The starting design is a minibinder of 63 residues, with two helices, modelled against a GAF domain-containing protein from Pelagicoccus.

Target sequence: MNENYLPTDSSVLNDPKRLEAIANLGLFSEEVRKSLDGITERAAVRFNLPVSLVTAVLHDTQFFVSSYGLEAGWLADARGTPIEWSFCRFAVEERREFVVGVPGAEERVRGNPLVTEGLIGCYAGVPLISTSGNALGTLCVIGPKVRVFAEDEIQELKRLGEMAVREIERLAQLGN

Starting binder: SMSIAELKKMAPKAIADLEREIEALDDDSDDGGISEKQFDNFSEYLDFKLNLWKKVKKFLKKL

Structure prediction before any mutation:
Amino acid sequence: MNENYLPTDSSVLNDPKRLEAIANLGLFSEEVRKSLDGITERAAVRFNLPVSLVTAVLHDTQFFVSSYGLEAGWLADARGTPIEWSFCRFAVEERREFVVGVPGAEERVRGNPLVTEGLIGCYAGVPLISTSGNALGTLCVIGPKVRVFAEDEIQELKRLGEMAVREIERLAQLGN
Amino acid sequence: SMSIAELKKMAPKAIADLEREIEALDDDSDDGGISEKQFDNFSEYLDFKLNLWKKVKKFLKKL
Repeated sequence: MNENYLPTDSSVLNDPKRLEAIANLGLFSEEVRKSLDGITERAAVRFNLPVSLVTAVLHDTQFFVSSYGLEAGWLADARGTPIEWSFCRFAVEERREFVVGVPGAEERVRGNPLVTEGLIGCYAGVPLISTSGNALGTLCVIGPKVRVFAEDEIQELKRLGEMAVREIERLAQLGN
Repeated sequence: SMSIAELKKMAPKAIADLEREIEALDDDSDDGGISEKQFDNFSEYLDFKLNLWKKVKKFLKKL
């Protein structure tokens, strides 16, 4: 881990116990990605939005564990972003959903290059909380245009996120 | 939070630092102090970050 680069002062993002828990889940494996691809697809279809991700939120970056519908180009190739561009970090830090129907109106994200370059026009994400209580990242859905998110949609996203956590932890136990 | 200008300066430094870390890890791999699983996970993590920063650097040049 590059301990000399700490782009945020967030105690949640920088928590060594949280980061070690993430590191031990085998999230870079193709087996984990394939197991989660059905969940990201189901989330995107349920919201009628083109993109869904399962993200792992680290202290300096976020990693796309699984992605559905991610537009071709550098984000798909990079499989992540610097933490400075993460919407998901806010769900992790606050341990609750982060829902942005109009990114230009949300002070924390309106200057984000992913917003100003037109890559994110709406976002809804729920934190992935492990059974040990660590906020690992998110299950999220993303679209190119502003959107209102209904409460029943957010509740379904939470249920899908719980499924994602169960799959991640099941596979981690099998790999031990 | 870093501005775009700050990220443009940071990306080459991050790449250089990661290349050194990866080279050092290959030299020290699995000689009795690190399990094969710990080494593989850390190597994958460094490889991800290196690839990410290379892509970010390219994207930032277009801004």

The binder's second helix supplies most of the interface. Its Glu44, Tyr45 and Phe48 gather around target Phe28, Lys49 pairs with target Asp60, and Leu52 lies against target Thr61 and the strand from Gly80 to Pro82. The binder's two ends sit near target Trp85.

Structures and binding changes here are computed, coming from a model's assessment of each variant's interface rather than from measurement. Each trial swaps binder residues in the incumbent, the best design so far.

## Trial 1

Problem: Are Met2Pro and Tyr45Met together harmful or helpful?

Solution: Helpful, the model predicts, and both enter the incumbent. Pro2 keeps the contact with target Glu84, while Met45 takes over the tyrosine's place against target Phe28 and Leu58. Binder Asn41 gains a hydrogen bond to the backbone of target Ala23. Flexible methionine may fit this greasy patch better, but neither swap can be credited alone.

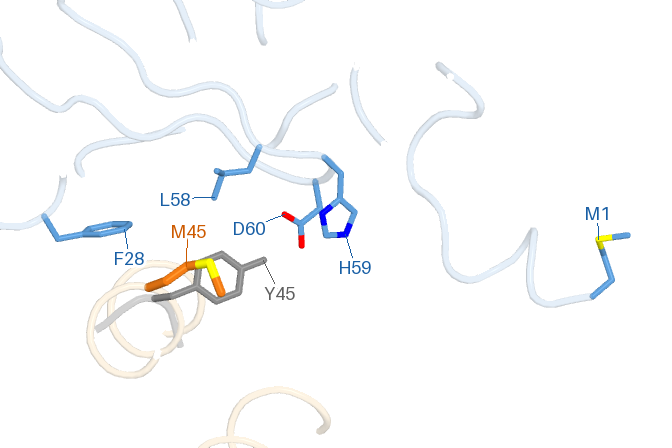
Tyr45Met near target Phe28 and Leu58, with the old side chain gray, the new one orange and target residues blue. Each close-up shows one of several predicted models, with close polar atoms joined by dashes; the text counts only contacts that most of the models share.

## Trial 2

Problem: Is binding lower or higher after Leu52Met and Leu60Thr?

Solution: Neither; predicted binding is essentially the same, so the incumbent stays. Met52 retains target Thr61, Gly80 and Thr81 and also reaches Pro82, while Thr60 still meets target Trp85. Methionine seems an adequate stand-in for leucine.

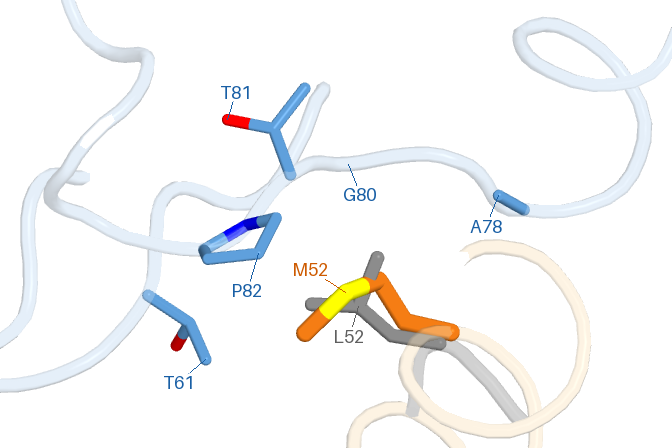
Leu52Met with target Thr61, Gly80, Thr81 and Pro82.

## Trial 3

Problem: Imagine the incumbent with only Pro2Val. How would its affinity compare?

Solution: Computed affinity is comparable, and Pro2 stays. Either residue rests against target Glu84, suggesting that this spot does not need proline's rigid ring.

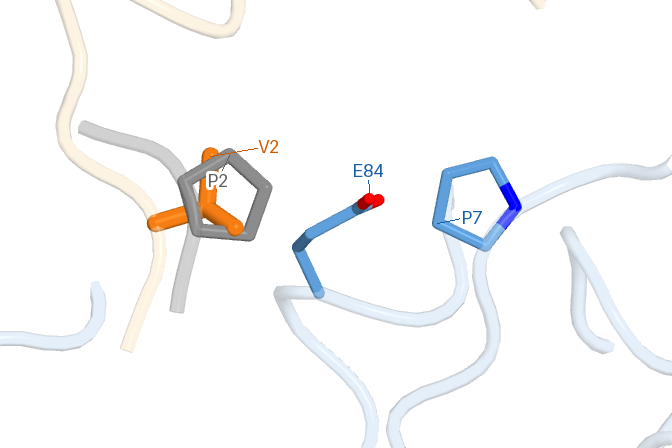
Pro2Val beside target Glu84.

## Trial 4

Problem: Do Glu44Gln, Phe48Leu and Phe59Trp harm or help?

Solution: They harm predicted binding and are dropped. Gln44 adds a hydrogen bond to the backbone of target Phe28, and Trp59 extends to target Pro113 and Glu117. Leu48 keeps target Phe28, Phe63 and Arg79 but loses Gly80. The missing ring may outweigh the additions, though the swaps are not separated.

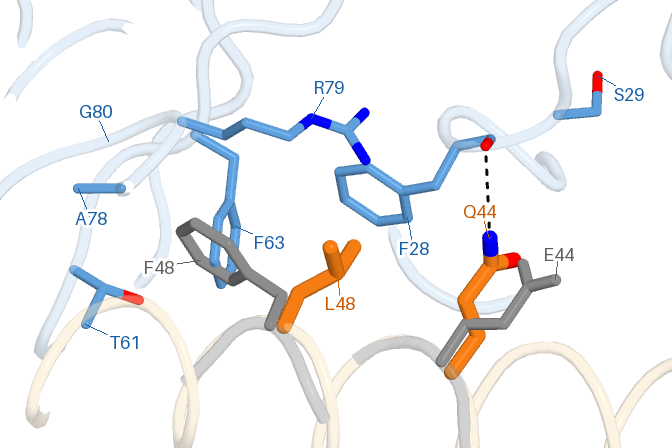
Phe48Leu and Glu44Gln near target Phe28, Phe63 and Gly80.

## Trial 5

Problem: Does Phe48Asp lower or raise binding?

Solution: It lowers predicted binding sharply, so Phe48 stays. Aspartate forms a salt bridge with target Arg79 and still touches Phe63, but gives up Phe28 and Gly80. A charge pair apparently cannot replace a broad nonpolar ring among the target's phenylalanines.

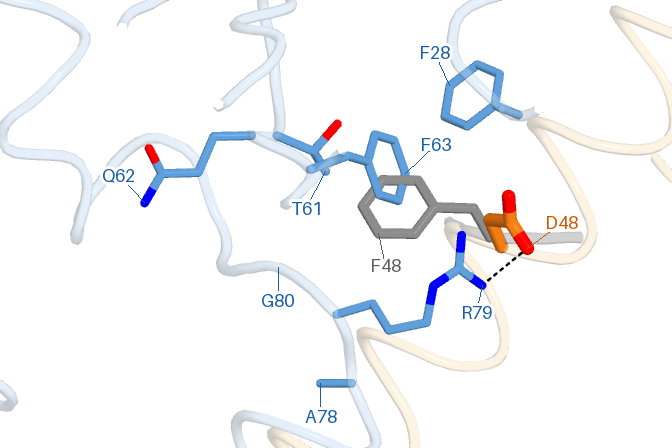
Phe48Asp among target Phe28, Phe63, Arg79 and Gly80.

## Trial 6

Problem: How would a binder differing only by Lys55Asn compare?

Solution: Its expected affinity is roughly unchanged, and Lys55 remains. Asparagine touches target Asp77 and Ala78 just as lysine does, so the positive charge seems to contribute little despite the nearby acid.

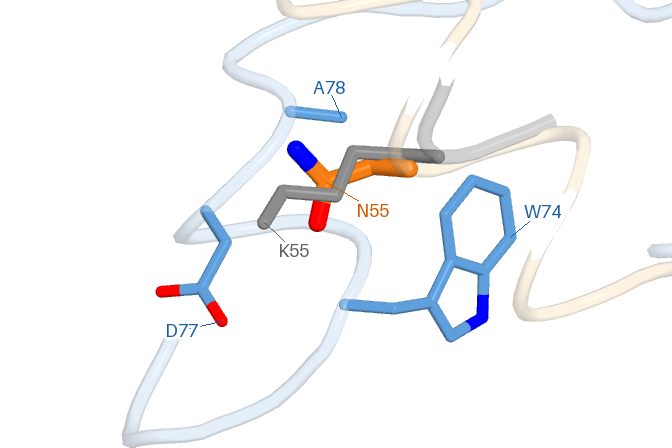
Lys55Asn beside target Asp77 and Ala78.

## Trial 7

Problem: Is Lys49Tyr harmful or helpful?

Solution: Very harmful in the prediction, and it is discarded. Lysine makes a salt bridge with target Asp60, whereas with tyrosine the model cannot place the binder reliably. Losing the charge, adding a bulky ring, or both could be responsible.

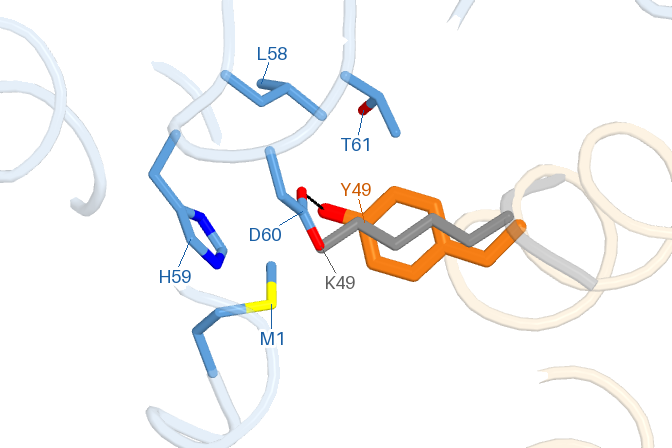
Lys49Tyr near target Leu58, His59 and Asp60.

## Trial 8

Problem: Is binding lower or higher after Phe59Val?

Solution: Higher, as modelled, and Val59 joins the incumbent. In the binder's tail, phenylalanine touches target Trp74 and Trp85, while valine touches only Trp74. The contacts do not explain the gain. A smaller side chain may settle more easily here, which would also fit the result with Trp59 in trial 4.

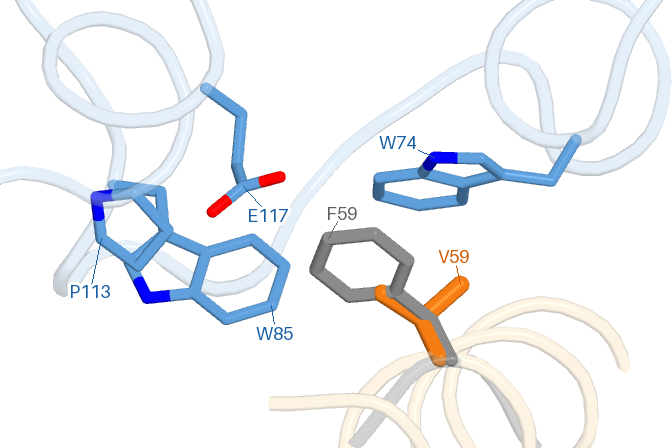
Phe59Val near target Trp74 and Trp85.

## Trial 9

Problem: Suppose the incumbent carries Glu44Asp, Phe48Tyr and Asn51Thr. How would its affinity compare?

Solution: Predicted affinity is much lower, and none is kept. The shorter Asp44 no longer reaches target Phe28, and Thr51 loses the hydrogen bond to the backbone of target Asp77. Tyr48 hydrogen-bonds to the backbone of target Gln62 and Arg79 but leaves Gly80. Any of these changes could contribute; the new hydrogen bonds do not rescue the set.

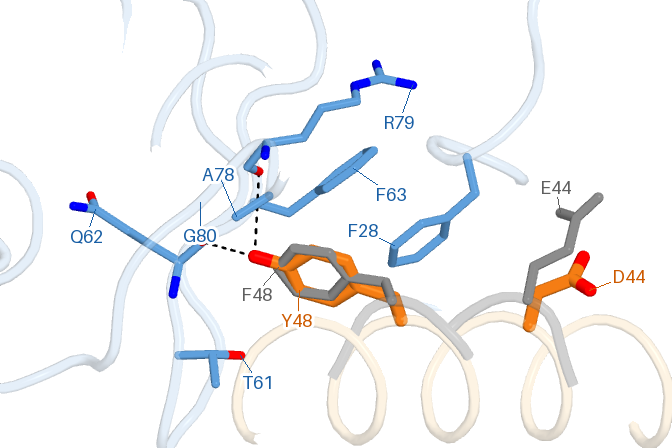
Phe48Tyr and Glu44Asp near target Phe28, Gln62, Phe63 and Arg79.

## Trial 10

Problem: Does Leu52Ser harm or help?

Solution: It does severe harm to predicted binding, so Leu52 stays. Leucine covers target Thr61, Gly80 and Thr81; with serine, no dependable binding arrangement emerges. A small polar side chain probably leaves this central spot unfilled.

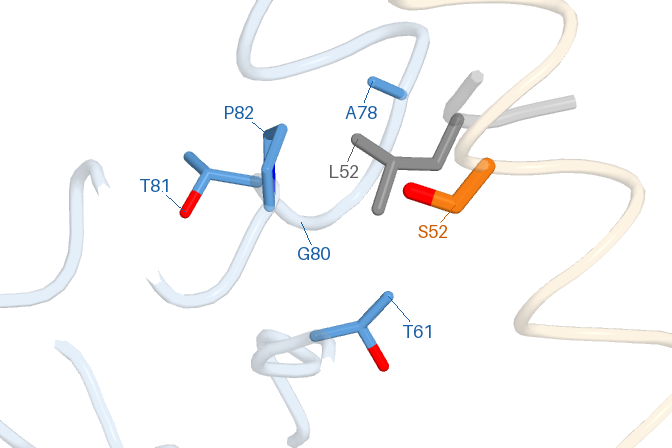
Leu52Ser with target Thr61, Gly80 and Thr81.

## Trial 11

Problem: Do Glu6Ser and Leu60Trp lower or raise binding?

Solution: Neither; computed binding is about level, and the incumbent stands. Binder position 6 has no stable target contact before or after. Trp60 loses leucine's contact with target Trp85, which binder Pro2 and Ile4 now engage. Binder Asn51 also loses its hydrogen bond to target Asp77, so that bond looks dispensable.

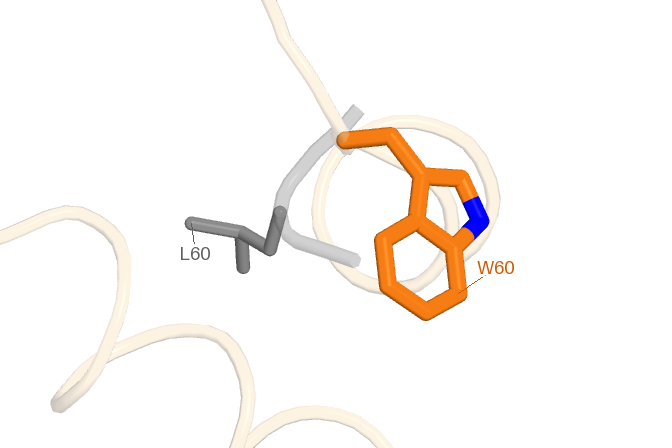
Leu60Trp, with the old binder laid onto the new pose and no target residue close enough to draw.

## Trial 12

Problem: Imagine changing only Leu52Ile. How would affinity compare?

Solution: Modelled affinity is far lower, and leucine is retained. Isoleucine keeps target Gly80 and Thr81 but misses Thr61, and binder Phe48 loses target Gly80. The two isomers are equally large, so shape is the likely cause. Isoleucine branches right beside the backbone, unlike leucine and the tolerated methionine, both of which reach Thr61.

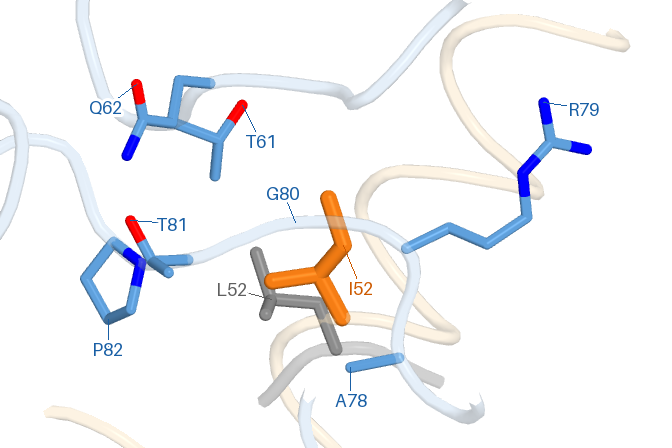
Leu52Ile with target Thr61, Gly80 and Thr81.

## Trial 13

Problem: Are Leu7Lys, Met45Trp and Phe48Met harmful or helpful?

Solution: Strongly harmful, by prediction, and all are dropped. In the incumbent, Leu7 lies against target Glu84 and Trp85, while Met45 and Phe48 share target Phe28. The variant has no trustworthy pose to inspect. Crowding at 45, the lost ring at 48 and the charge at 7 are all plausible causes.

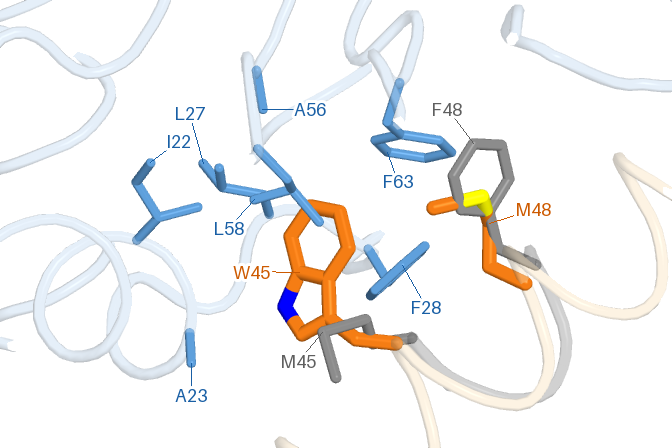
Met45Trp and Phe48Met near target Phe28, Leu58 and Phe63.

## Trial 14

Problem: Is binding lower or higher after Met45Phe, Phe48Lys and Lys55Phe?

Solution: Much lower in the model, so the incumbent holds. The old residues touch target Phe28, Leu58, Phe63 and Asp77, among others, but the new contacts cannot be read because placement is uncertain. A charge at 48 is a reasonable suspect given trial 5, although either new ring could add to the damage.

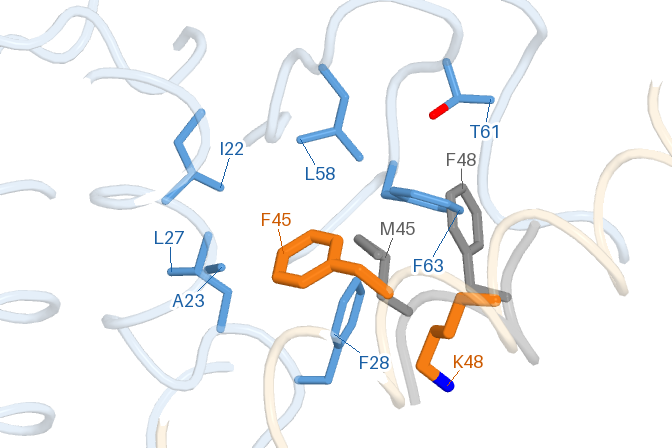
Phe48Lys and Met45Phe near target Phe28, Leu58 and Phe63.

## Trial 15

Problem: How would a version with Leu7Glu and Met45Leu compare?

Solution: Its expected affinity is far lower, and both swaps are rejected. Glu7 stays against target Trp85 and hydrogen-bonds to it, but brings a negative charge close to target Glu84. Leu45 keeps target Phe28 and loses Leu58. Repulsion and shorter reach could each matter.

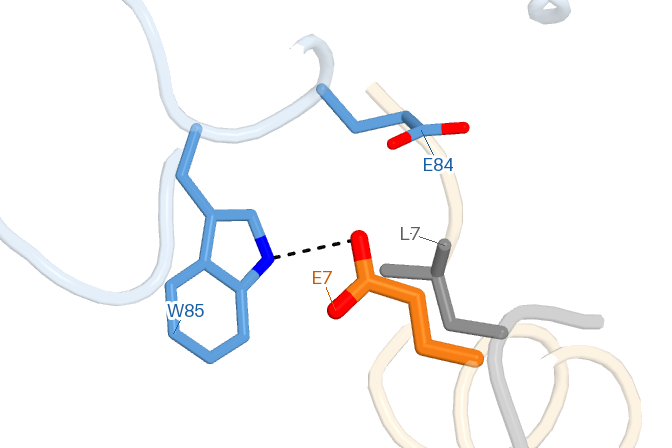
Leu7Glu beside target Glu84 and Trp85.

## Trial 16

Problem: Do Phe48Ser, Asn51Trp and Val56Met harm or help?

Solution: They greatly harm predicted binding and are not kept. Trp51 preserves the backbone hydrogen bond to target Asp77 and adds Ala78, while Met56 adds target Trp74 to Pro82 and Trp85. Ser48, however, retains only target Phe63, abandoning Phe28, Gln62 and Gly80. Added bulk nearby seems unable to make up for the missing ring.

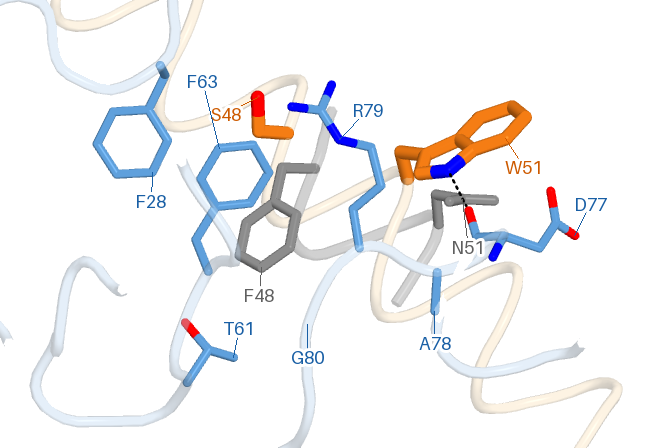
Phe48Ser and Asn51Trp near target Phe28, Phe63, Asp77 and Ala78.

## Trial 17

Problem: Do Ser1Ala and Leu52Ile lower or raise binding?

Solution: They lower computed binding steeply, leaving the incumbent in place. Binder residue 1 merely grazes the target, at Gly111 before and Glu84 after. Ile52 again misses target Thr61, and binder Phe48 again loses target Gly80. Since Leu52Ile alone does similar damage in trial 12, it is the probable cause.

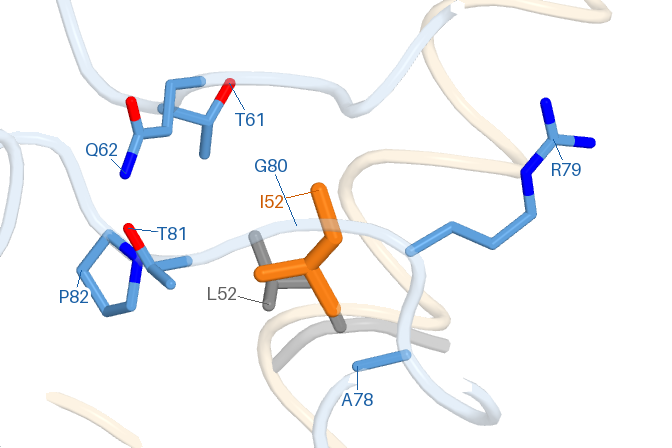
Leu52Ile near target Thr61, Gly80, Thr81 and Pro82.

## Trial 18

Problem: Imagine the incumbent with Lys49Arg and Val56Trp. How would its affinity compare?

Solution: Predicted affinity is much lower, and the pair is dropped. Arg49 keeps the salt bridge to target Asp60, touches Leu58 and hydrogen-bonds to His59. Trp56 spreads beyond target Pro82 and Trp85 to Trp74, Ala78, Gly80 and Thr81. The binder shifts, and its Phe48 loses target Gly80. The large ring may be wedging the helix out of position.

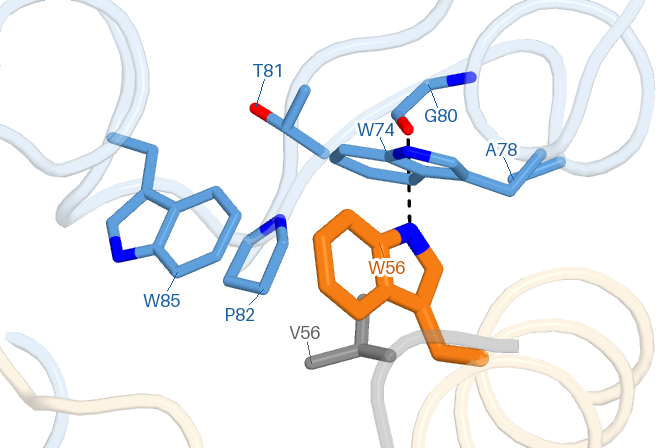
Val56Trp among target Trp74, Gly80, Pro82 and Trp85.

## Trial 19

Problem: Are Lys13Tyr, Glu44Leu and Lys49Arg harmful or helpful?

Solution: Helpful, according to the model, and all three enter the incumbent. Leu44 offers target Phe28 a nonpolar partner in place of an acid and also reaches Ser29. Arg49 again adds target Leu58 and His59 to its salt bridge with Asp60, which makes Trp56 the likelier culprit in trial 18. Position 13 has no lasting target contact as either residue, but binder Ala14 and Asp17 now meet target Tyr5. The credit cannot be divided among the swaps.

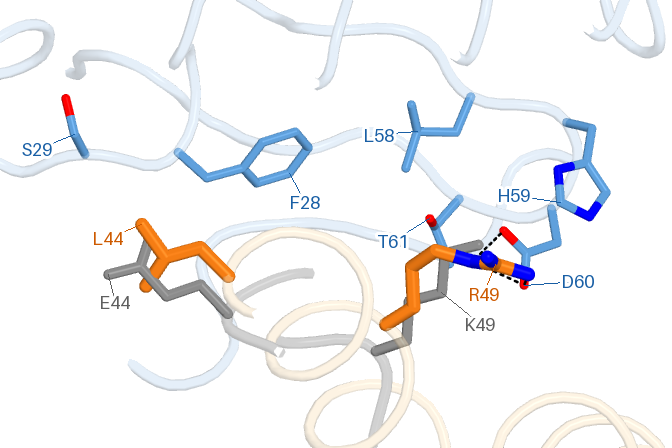
Lys49Arg and Glu44Leu with target Phe28, Ser29, Leu58, His59 and Asp60.

## What the target wants

The best design is the incumbent after trial 19, carrying Met2Pro, Lys13Tyr, Glu44Leu, Tyr45Met, Lys49Arg and Phe59Val. Its predicted binding is far better than the start's, and its interface is modelled with confidence.

Final binder: SPSIAELKKMAPYAIADLEREIEALDDDSDDGGISEKQFDNFSLMLDFRLNLWKKVKKVLKKL

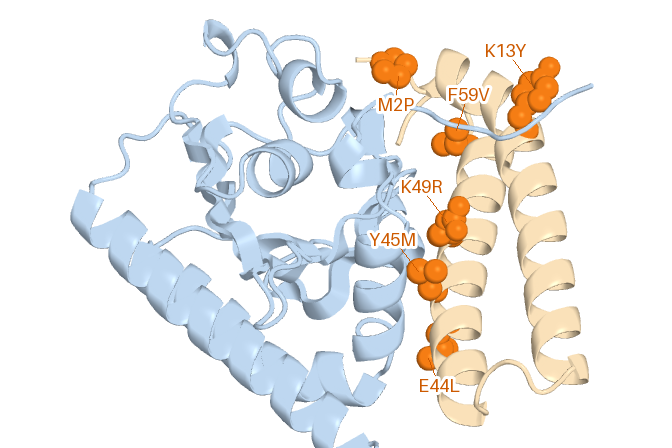
The final complex, with the target pale blue, the binder pale orange and side chains that differ from the start as orange spheres.

The predictions favor a nonpolar core on the binder's second helix. Position 48 does best as phenylalanine, against target Phe28, Phe63 and Gly80; every variant replacing it fares worse, though only aspartate is tried alone. Position 52 needs leucine or methionine reaching target Thr61. Beside this core, they favor lysine or arginine at 49 for target Asp60 and, on evidence from combined swaps, leucine at 44 and methionine at 45 around target Phe28.

Toward the ends, the predictions favor valine over phenylalanine at 59, beside target Trp74, and keeping leucine at 7, beside target Glu84 and Trp85. Positions 2, 6, 55 and 60 tolerate the swaps tried. They argue against charge at 48, serine or isoleucine at 52, tyrosine at 49 and probably tryptophan at 56. Extra contacts are a poor trade when they come with a disturbed fit at Phe48 or Leu52.